The target was a bacterial DUF302 domain-containing protein.

Target sequence: MASSFYTVESKLSAADAAKRLQEAVLKEKYGVIDVLNLKQIMAGKGVTYDDEAIVVSVCEPNYARKFLTLENTVASCLPCRISVTSRRGKTYISLPLPSAMFGLFSNGELAKAGAETEAALKRMVDAAKA

Starting nanobody, numbered sequentially along the chain: EVQLLESGGGLVQPGGSLRLSCAASGRTFSIPETGWFRQAPGKGREFVATISNNGYEIYYGDSVKGRFTISRDNSKNTAYLQMNSLRAEDTAVYYCAANLIVRFRPLRPSDVDYWGQGTQVTVSS

Folding the sequences together gives this model.
């Protein structure tokens, strides 16, 4: 079965991998919409989490318009969210593939349009491997 | 392409308070990280504070921690610096700074993608 995610291990710390990921997003002419540091958010609410969990939300507005035009309810799956996490001392970068995620909508044109972005998104992830 | 406009500077007595604003324009994406630096006469730019656009990555310079609070209003693309318990040593030109990525640490001047023109804060005894 083909995976719904593109996941790689990075040699960098989660913070450094997330920094490089953001730089790669800008190089691809995408925007960084949001960066959530879930460990820090949980700590601020009194919940300890010992690994890293960072979510980088990225968007290219022309593709966003294309997706919304094909399927307005896809908004609940936008923007694309790439995770940078740690476990047992290793850093992982995980991309939910648009073609797979958009399969929730049973809309073949949407899934095809999502697939058009996958090469750029994978390049962003690969740049953060080190 | 990003333009930063500071306001709220002025003359204030020691122990007083002042609120600076930095309005961003020029791009439709919210600015991932916005902050403040200051420059006293004859000195380099000193990091004051940063905040990410969701408000969860916040850092302060050691000299202002506990007295200054950074916040933002994404609906207005504006960041704020509330400065309390002001001292003569806080006298400086305050510069708004913006970054297109979120760093996970206090910033250096070389990290900054866009600078504002600066607003003067003078604490006079």
């Amino acid at each position: 079965m083909a995976s719904s995610f593109y996941t790689v291990e990075s040699k960098l710390s989660a913070a450094d991998a997330a920094k490089r990921l953001q730089e790669a997003v800008l190089k691809e002419k995408y925007g960084v919409i949001d960066v959530l540091n879930l460990k820090q958010i949980m700590a601020g609410k009194g919940v300890t989490y010992d690994d890293e969990a960072i979510v980088v939300s990225v968007c290219e507005p022309n593709y966003a318009r294309k997706f919304l035009t094909l399927e307005n309810t896809v908004a609940s799956c936008l923007p694309c969210r790439i995770s940078v996490t740690s476990r047992r001392g290793k850093t992982y970068i995980s991309l939910p593939l648009p073609s797979a995620m958009f399969g929730l909508f049973s809309n073949g044109e949407l899934a095809k349009a999502g697939a058009e972005t996958e090469a750029a998104l994978k390049r962003m992830v690969d740049a953060a491997k080190a | 392409e990003v333009q930063l406009l500071e306001s709220g500077g002025g003359l204030v007595q020691p122990g007083g308070s002042l609120r600076l604003s930095c309005a961003a324009s020029g791009r439709t994406f919210s600015i991932p990280e916005t902050g403040w630096f200051r420059q006293a006469p004859g000195k380099g730019r000193e990091f004051v504070a940063t905040i990410s656009n969701n408000g969860y990555e916040i850092y302060y310079g050691d000299s202002v921690k506990g007295r200054f609070t950074i916040s933002r209003d994404n609906s207005k693309n504006t960041a704020y610096l509330q400065m309390n318990s002001l001292r003569a040593e806080d006298t400086a030109v305050y510069y708004c700074a913006a970054n297109l990525i979120v760093r996970f640490r206090p910033l250096r001047p070389s990290d900054v993608d866009y600078w504002g023109q600066g607003t003067q804060v003078t604490v006079s005894s």

Structures and binding changes alike were computed rather than measured, with each variant judged by a score for its predicted interface.

The first round made F104Y in the nanobody's CDR3. The starting design had no reliable placement on the target, so F104 had no assignable contacts. The added hydroxyl was disfavored by the calculation. This variant could not be placed either, leaving the result unexplained.

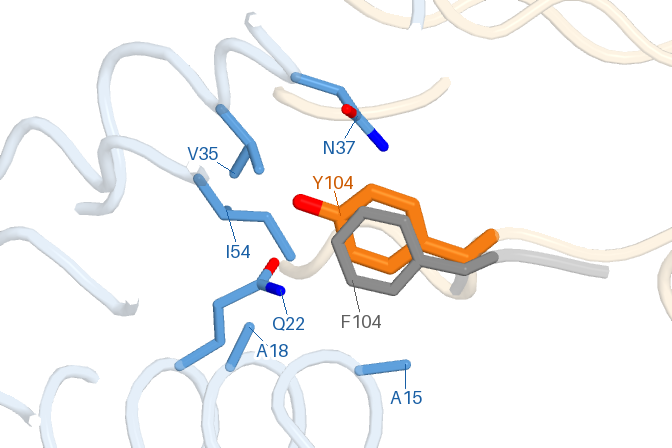
F104Y near target A15, A18, V35 and I54, with the old side chain gray, the new one orange and target residues blue. Here and below, any dashes link polar atoms that lie close in one sampled model; the discussion ignores those that don't recur across predictions.

Round 2 paired Y56W in CDR2 with F104L, again at positions without known partners. The pair was level with the starting design by the score, and its binding mode remained uncertain.

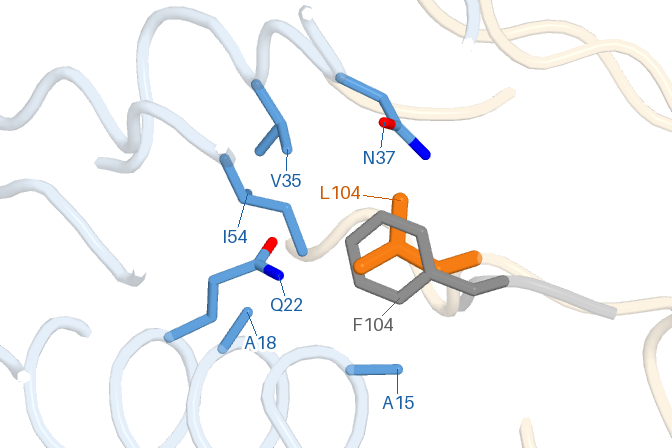
F104L near target A15, A18, V35 and I54.

Round 3 combined N53S in CDR2 with I101T in CDR3, neither with established contacts. Together they were computed to be unfavorable. No dependable complex emerged, and the effects of the two mutations could not be separated.

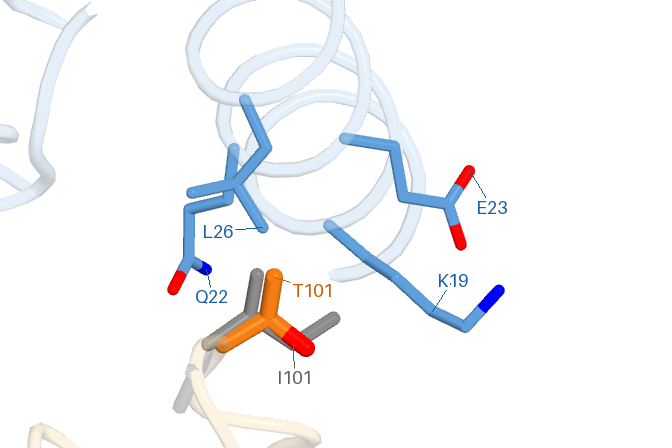
I101T near target K19, Q22, E23 and L26.

Round 4 introduced S30W in CDR1, replacing a small polar residue that also had no defined partners. The variant was far superior by the score and became the incumbent. The nanobody now had a credible placement, with W30 lying against target G31, I33, C59 and P61. Glycine leaves room for a flat ring and the other three offer nonpolar surface, so the indole probably supplied an anchor that serine could not.

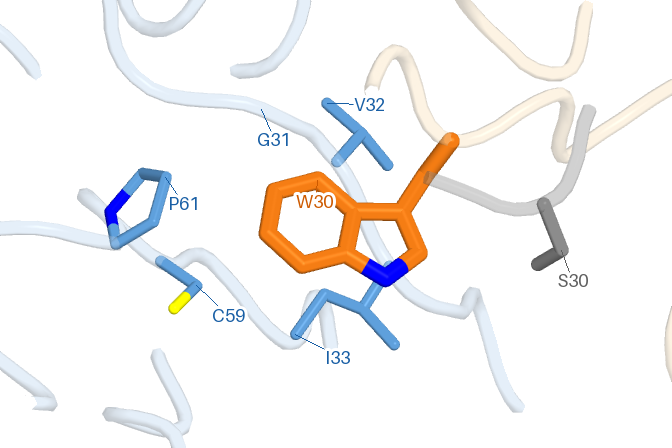
S30W near target G31, I33, C59 and P61.

With W30 retained, round 5 tested I101V. The isoleucine rested on Q22 and L26 in a target helix. The calculation strongly disfavored the mutation, and the complex became uncertain again. Valine is only one carbon smaller, which suggested that this contact depended on the full reach of isoleucine.

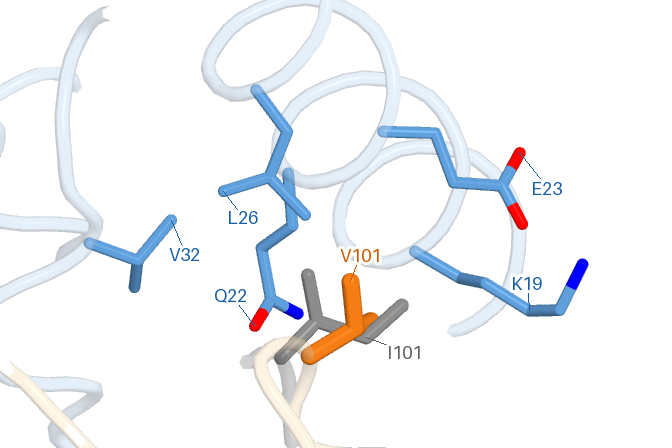
I101V near target Q22 and L26.

Round 6 made P32Q in CDR1, where the proline touched target V32. The result was inferior by the score. Glutamine kept that contact and hydrogen bonded to the backbone of target V32 and I33, while binder F29, W30 and F104 picked up contacts with target I33, V32 and A15, respectively. However, W30 lost target I33 and C59, and binder N53 lost its bond to the I33 backbone. The rigid proline may have held the loop so that the tryptophan seated properly.

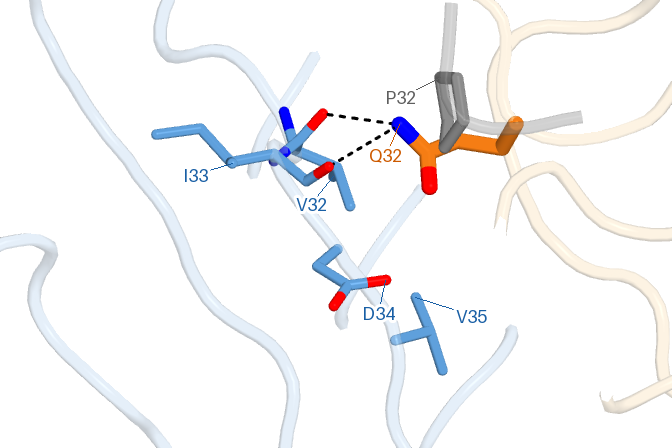
P32Q near target V32 and I33.

In round 7, R103S replaced a CDR3 arginine that lay close to the like charge of target K19. The calculation rated the variant about equal to the incumbent, which was kept. Serine only grazed K19, so any relief of repulsion apparently came with too little contact to matter.

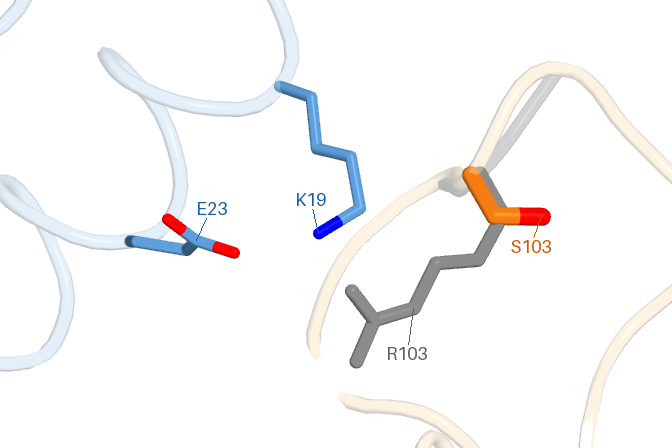
R103S near target K19 and E23.

Round 8 made N53P, at an asparagine that hydrogen bonded to the backbone of target I33. It was computed to be highly unfavorable, and no reliable complex remained. Proline cannot donate a hydrogen bond and restricts the backbone, so it may have both removed the link to the target strand and distorted CDR2.

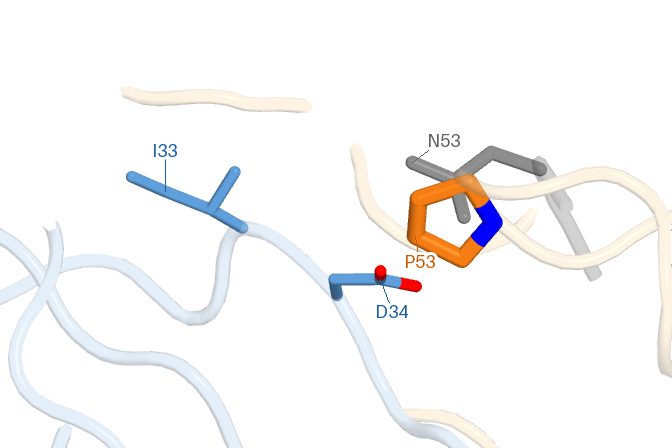
N53P near target I33 and D34.

Round 9 tested V102Y in CDR3. The valine sat against target V35, and its backbone hydrogen bonded to target Q22. Tyrosine was far inferior by the score and left the nanobody without a clear position. A large ring probably could not fit where the main chain approached the target so closely.

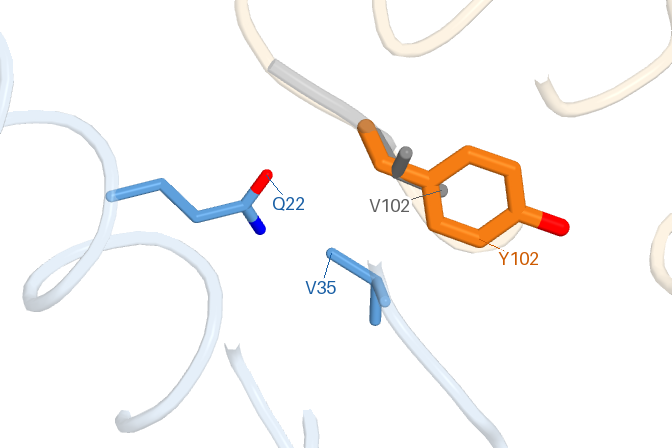
V102Y near target Q22 and V35.

Round 10 returned to the arginine beside target K19 with R103Y. The calculation favored this mutation, and it joined W30 in the incumbent. The tyrosine lay against K19, and binder F104 gained a contact with target A15. Since serine had also removed the charge without benefit, the gain probably required the ring, which can cover the hydrocarbon stem of a lysine.

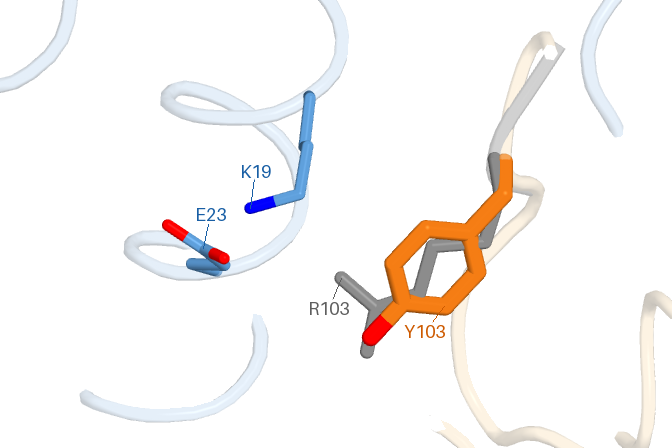
R103Y near target K19 and E23.

Round 11 made E57Y in CDR2, where the glutamate hydrogen bonded to target N37. This proved inferior by the score. Tyrosine contacted target L36 and N37 and bonded to the N37 backbone. Elsewhere, binder Y56 lost its backbone bond to target Q40, and F104 gave up target A15 and A18 while gaining N37. Accommodating the ring seemed to disturb more than it added.

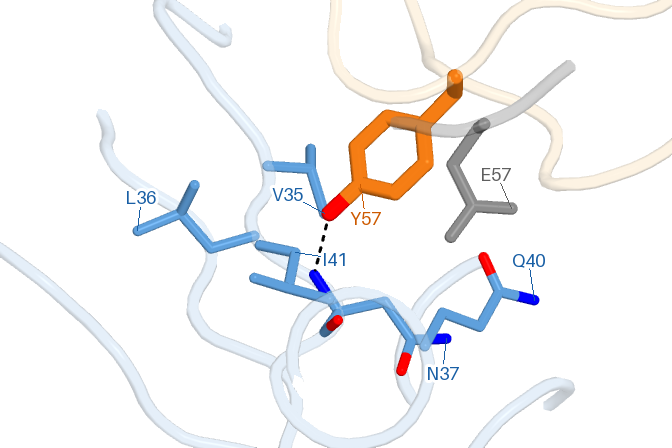
E57Y near target L36, N37 and Q40.

Round 12 tested F104I. The phenylalanine spanned target A15 and A18 in the helix and V35 and I54 in the strands. The computed effect was neutral, and F104 stayed. Isoleucine kept V35 and I54 but exchanged the alanines for N37. Binder E57 switched its bond to the backbone of target N37, and Y59 replaced Y56 as the partner of target Q40. The retained hydrophobic contacts and rearranged bonds may have offset the losses.

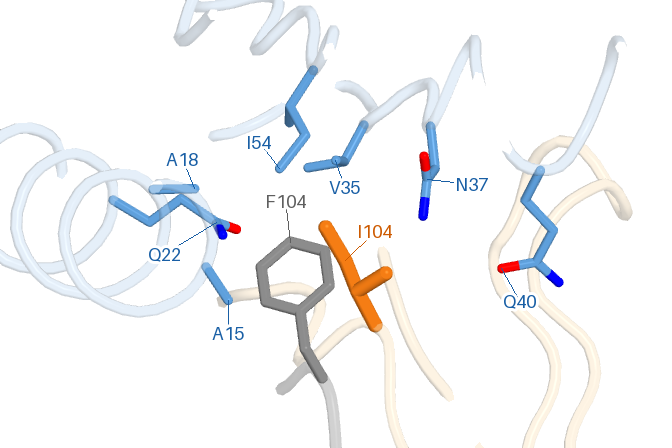
F104I near target A15, A18, V35, N37 and I54.

Round 13 made I101H, at the isoleucine touching target Q22 and L26. It was heavily disfavored by the calculation, and no trustworthy placement survived. Both a smaller aliphatic residue and a polar ring had now fared badly here, suggesting a need for nonpolar bulk of a particular shape.

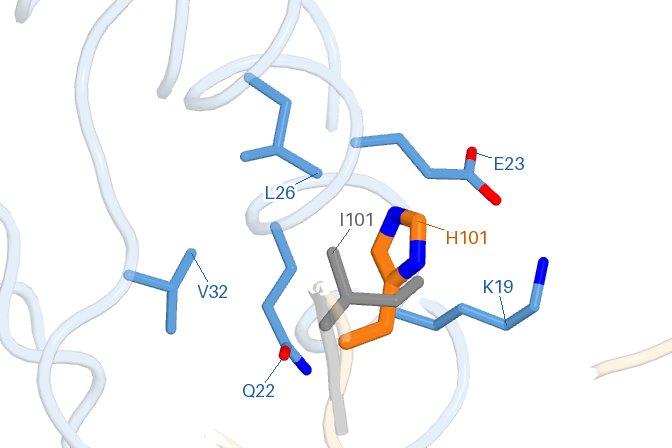
I101H near target Q22 and L26.

Round 14 introduced Y56T in CDR2. The tyrosine leaned on target I41 and bonded through its backbone to target Q40. The mutation was computed to be unfavorable. Threonine still touched I41 and, in place of the Q40 bond, formed hydrogen bonds to the backbone of target V35 and N37. These plausible contacts did not explain the decline.

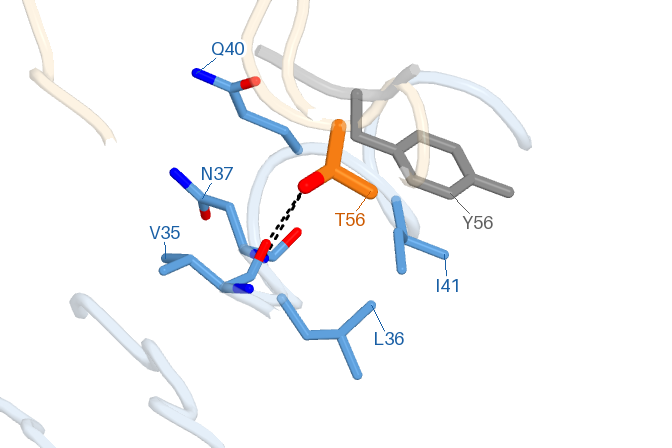
Y56T near target V35, N37, Q40 and I41.

Round 15 combined W30Y with I101L. The tryptophan covered target G31, I33, C59 and P61, and the isoleucine met Q22 and L26. The double mutant was far inferior by the score and could not be placed with confidence. Both mutations were conservative, but either the smaller ring or the shifted branch point could have spoiled a close fit.

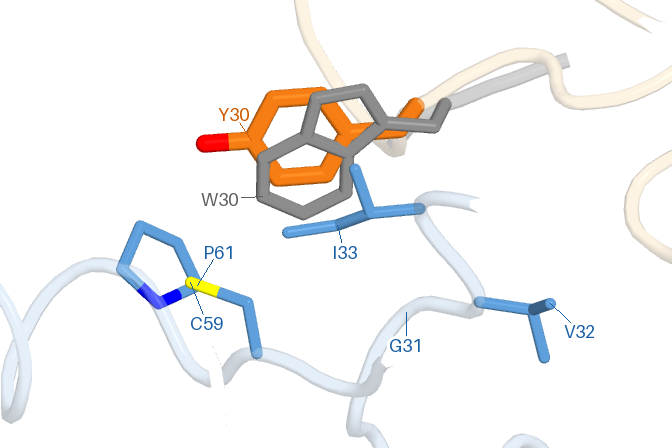
W30Y near target G31, I33, C59 and P61.

Round 16 paired Y56S with E57Q. In the incumbent, Y56 engaged target Q40 and I41, and E57 bonded to target N37. The pair was computed to be favorable and was carried forward. Serine bonded to the backbone of target V35 and N37 and touched N37 and I41, while glutamine both bonded to N37 and rested against it. Binder N53 gained contact with target D34, and binder N54 lost its bond and contact with D34 but gained target L36. CDR2 may have settled more snugly along the strand. Neither mutation was tested alone, and threonine had made the same backbone bonds without benefit, so those bonds were not a sufficient explanation.

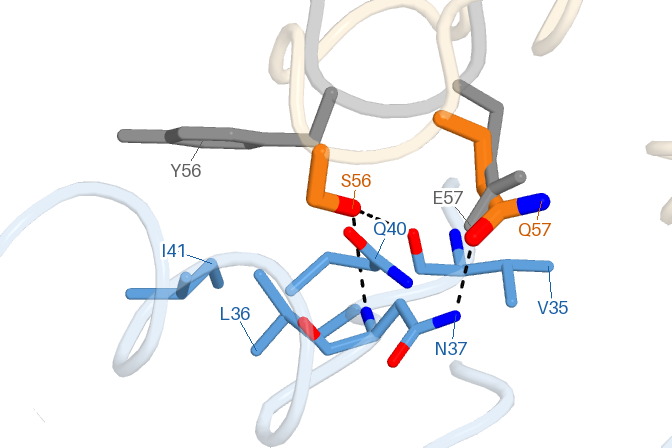
Y56S and E57Q near target V35, N37, Q40 and I41.

Round 17 made Q57R, replacing the glutamine that engaged target N37. The calculation disfavored it by a wide margin. Arginine merely brushed target Q40, binder S56 lost its bond to the target N37 backbone, and N53 lost contact with target D34. Like tyrosine, arginine may have been too large to engage N37 without unsettling its neighbors.

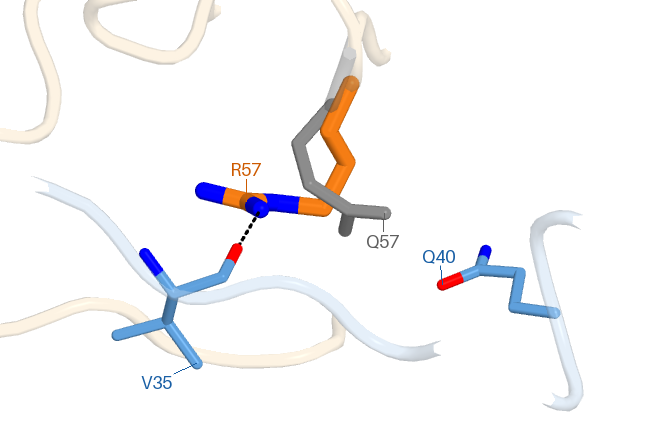
Q57R near target V35 and Q40, with the previous binder laid onto the new pose.

The best design overall came from round 16 and carried S30W, Y56S, E57Q and R103Y. It was far superior to the starting nanobody by the score, and its interface was predicted with confidence.

Final sequence: EVQLLESGGGLVQPGGSLRLSCAASGRTFWIPETGWFRQAPGKGREFVATISNNGSQIYYGDSVKGRFTISRDNSKNTAYLQMNSLRAEDTAVYYCAANLIVYFRPLRPSDVDYWGQGTQVTVSS

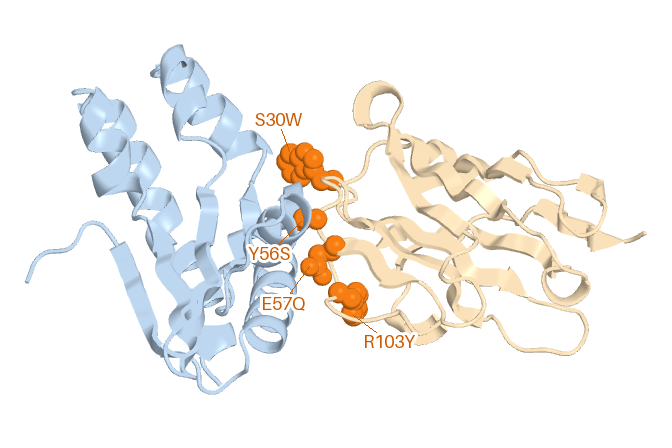
The final complex, with the target pale blue, the binder pale orange and the side chains that differ from the start as orange spheres.

For this target, the predictions favored a CDR1 tryptophan at position 30 covering target G31, I33, C59 and P61, supported by proline at 32. In CDR2 they favored modestly sized polar residues along the target strand: N53, N54 and S56 bonding to the backbone of target I33, V35 and N37, with Q57 engaging N37. The benefit of S56 and Q57 was established only as a pair.

In CDR3 they favored nonpolar residues against the target helix and neighboring strands: L100 and I101 on target L26, compact V102 on target V35, an uncharged aromatic at 103 over target K19, and phenylalanine or isoleucine at 104 against target V35 and I54. The calculation argued against replacing I101, even with valine, and against glutamine at 32, proline at 53, threonine alone at 56, tyrosine or arginine at 57, and tyrosine at 102. New hydrogen bonds brought no predicted gain when they came at the expense of established packing.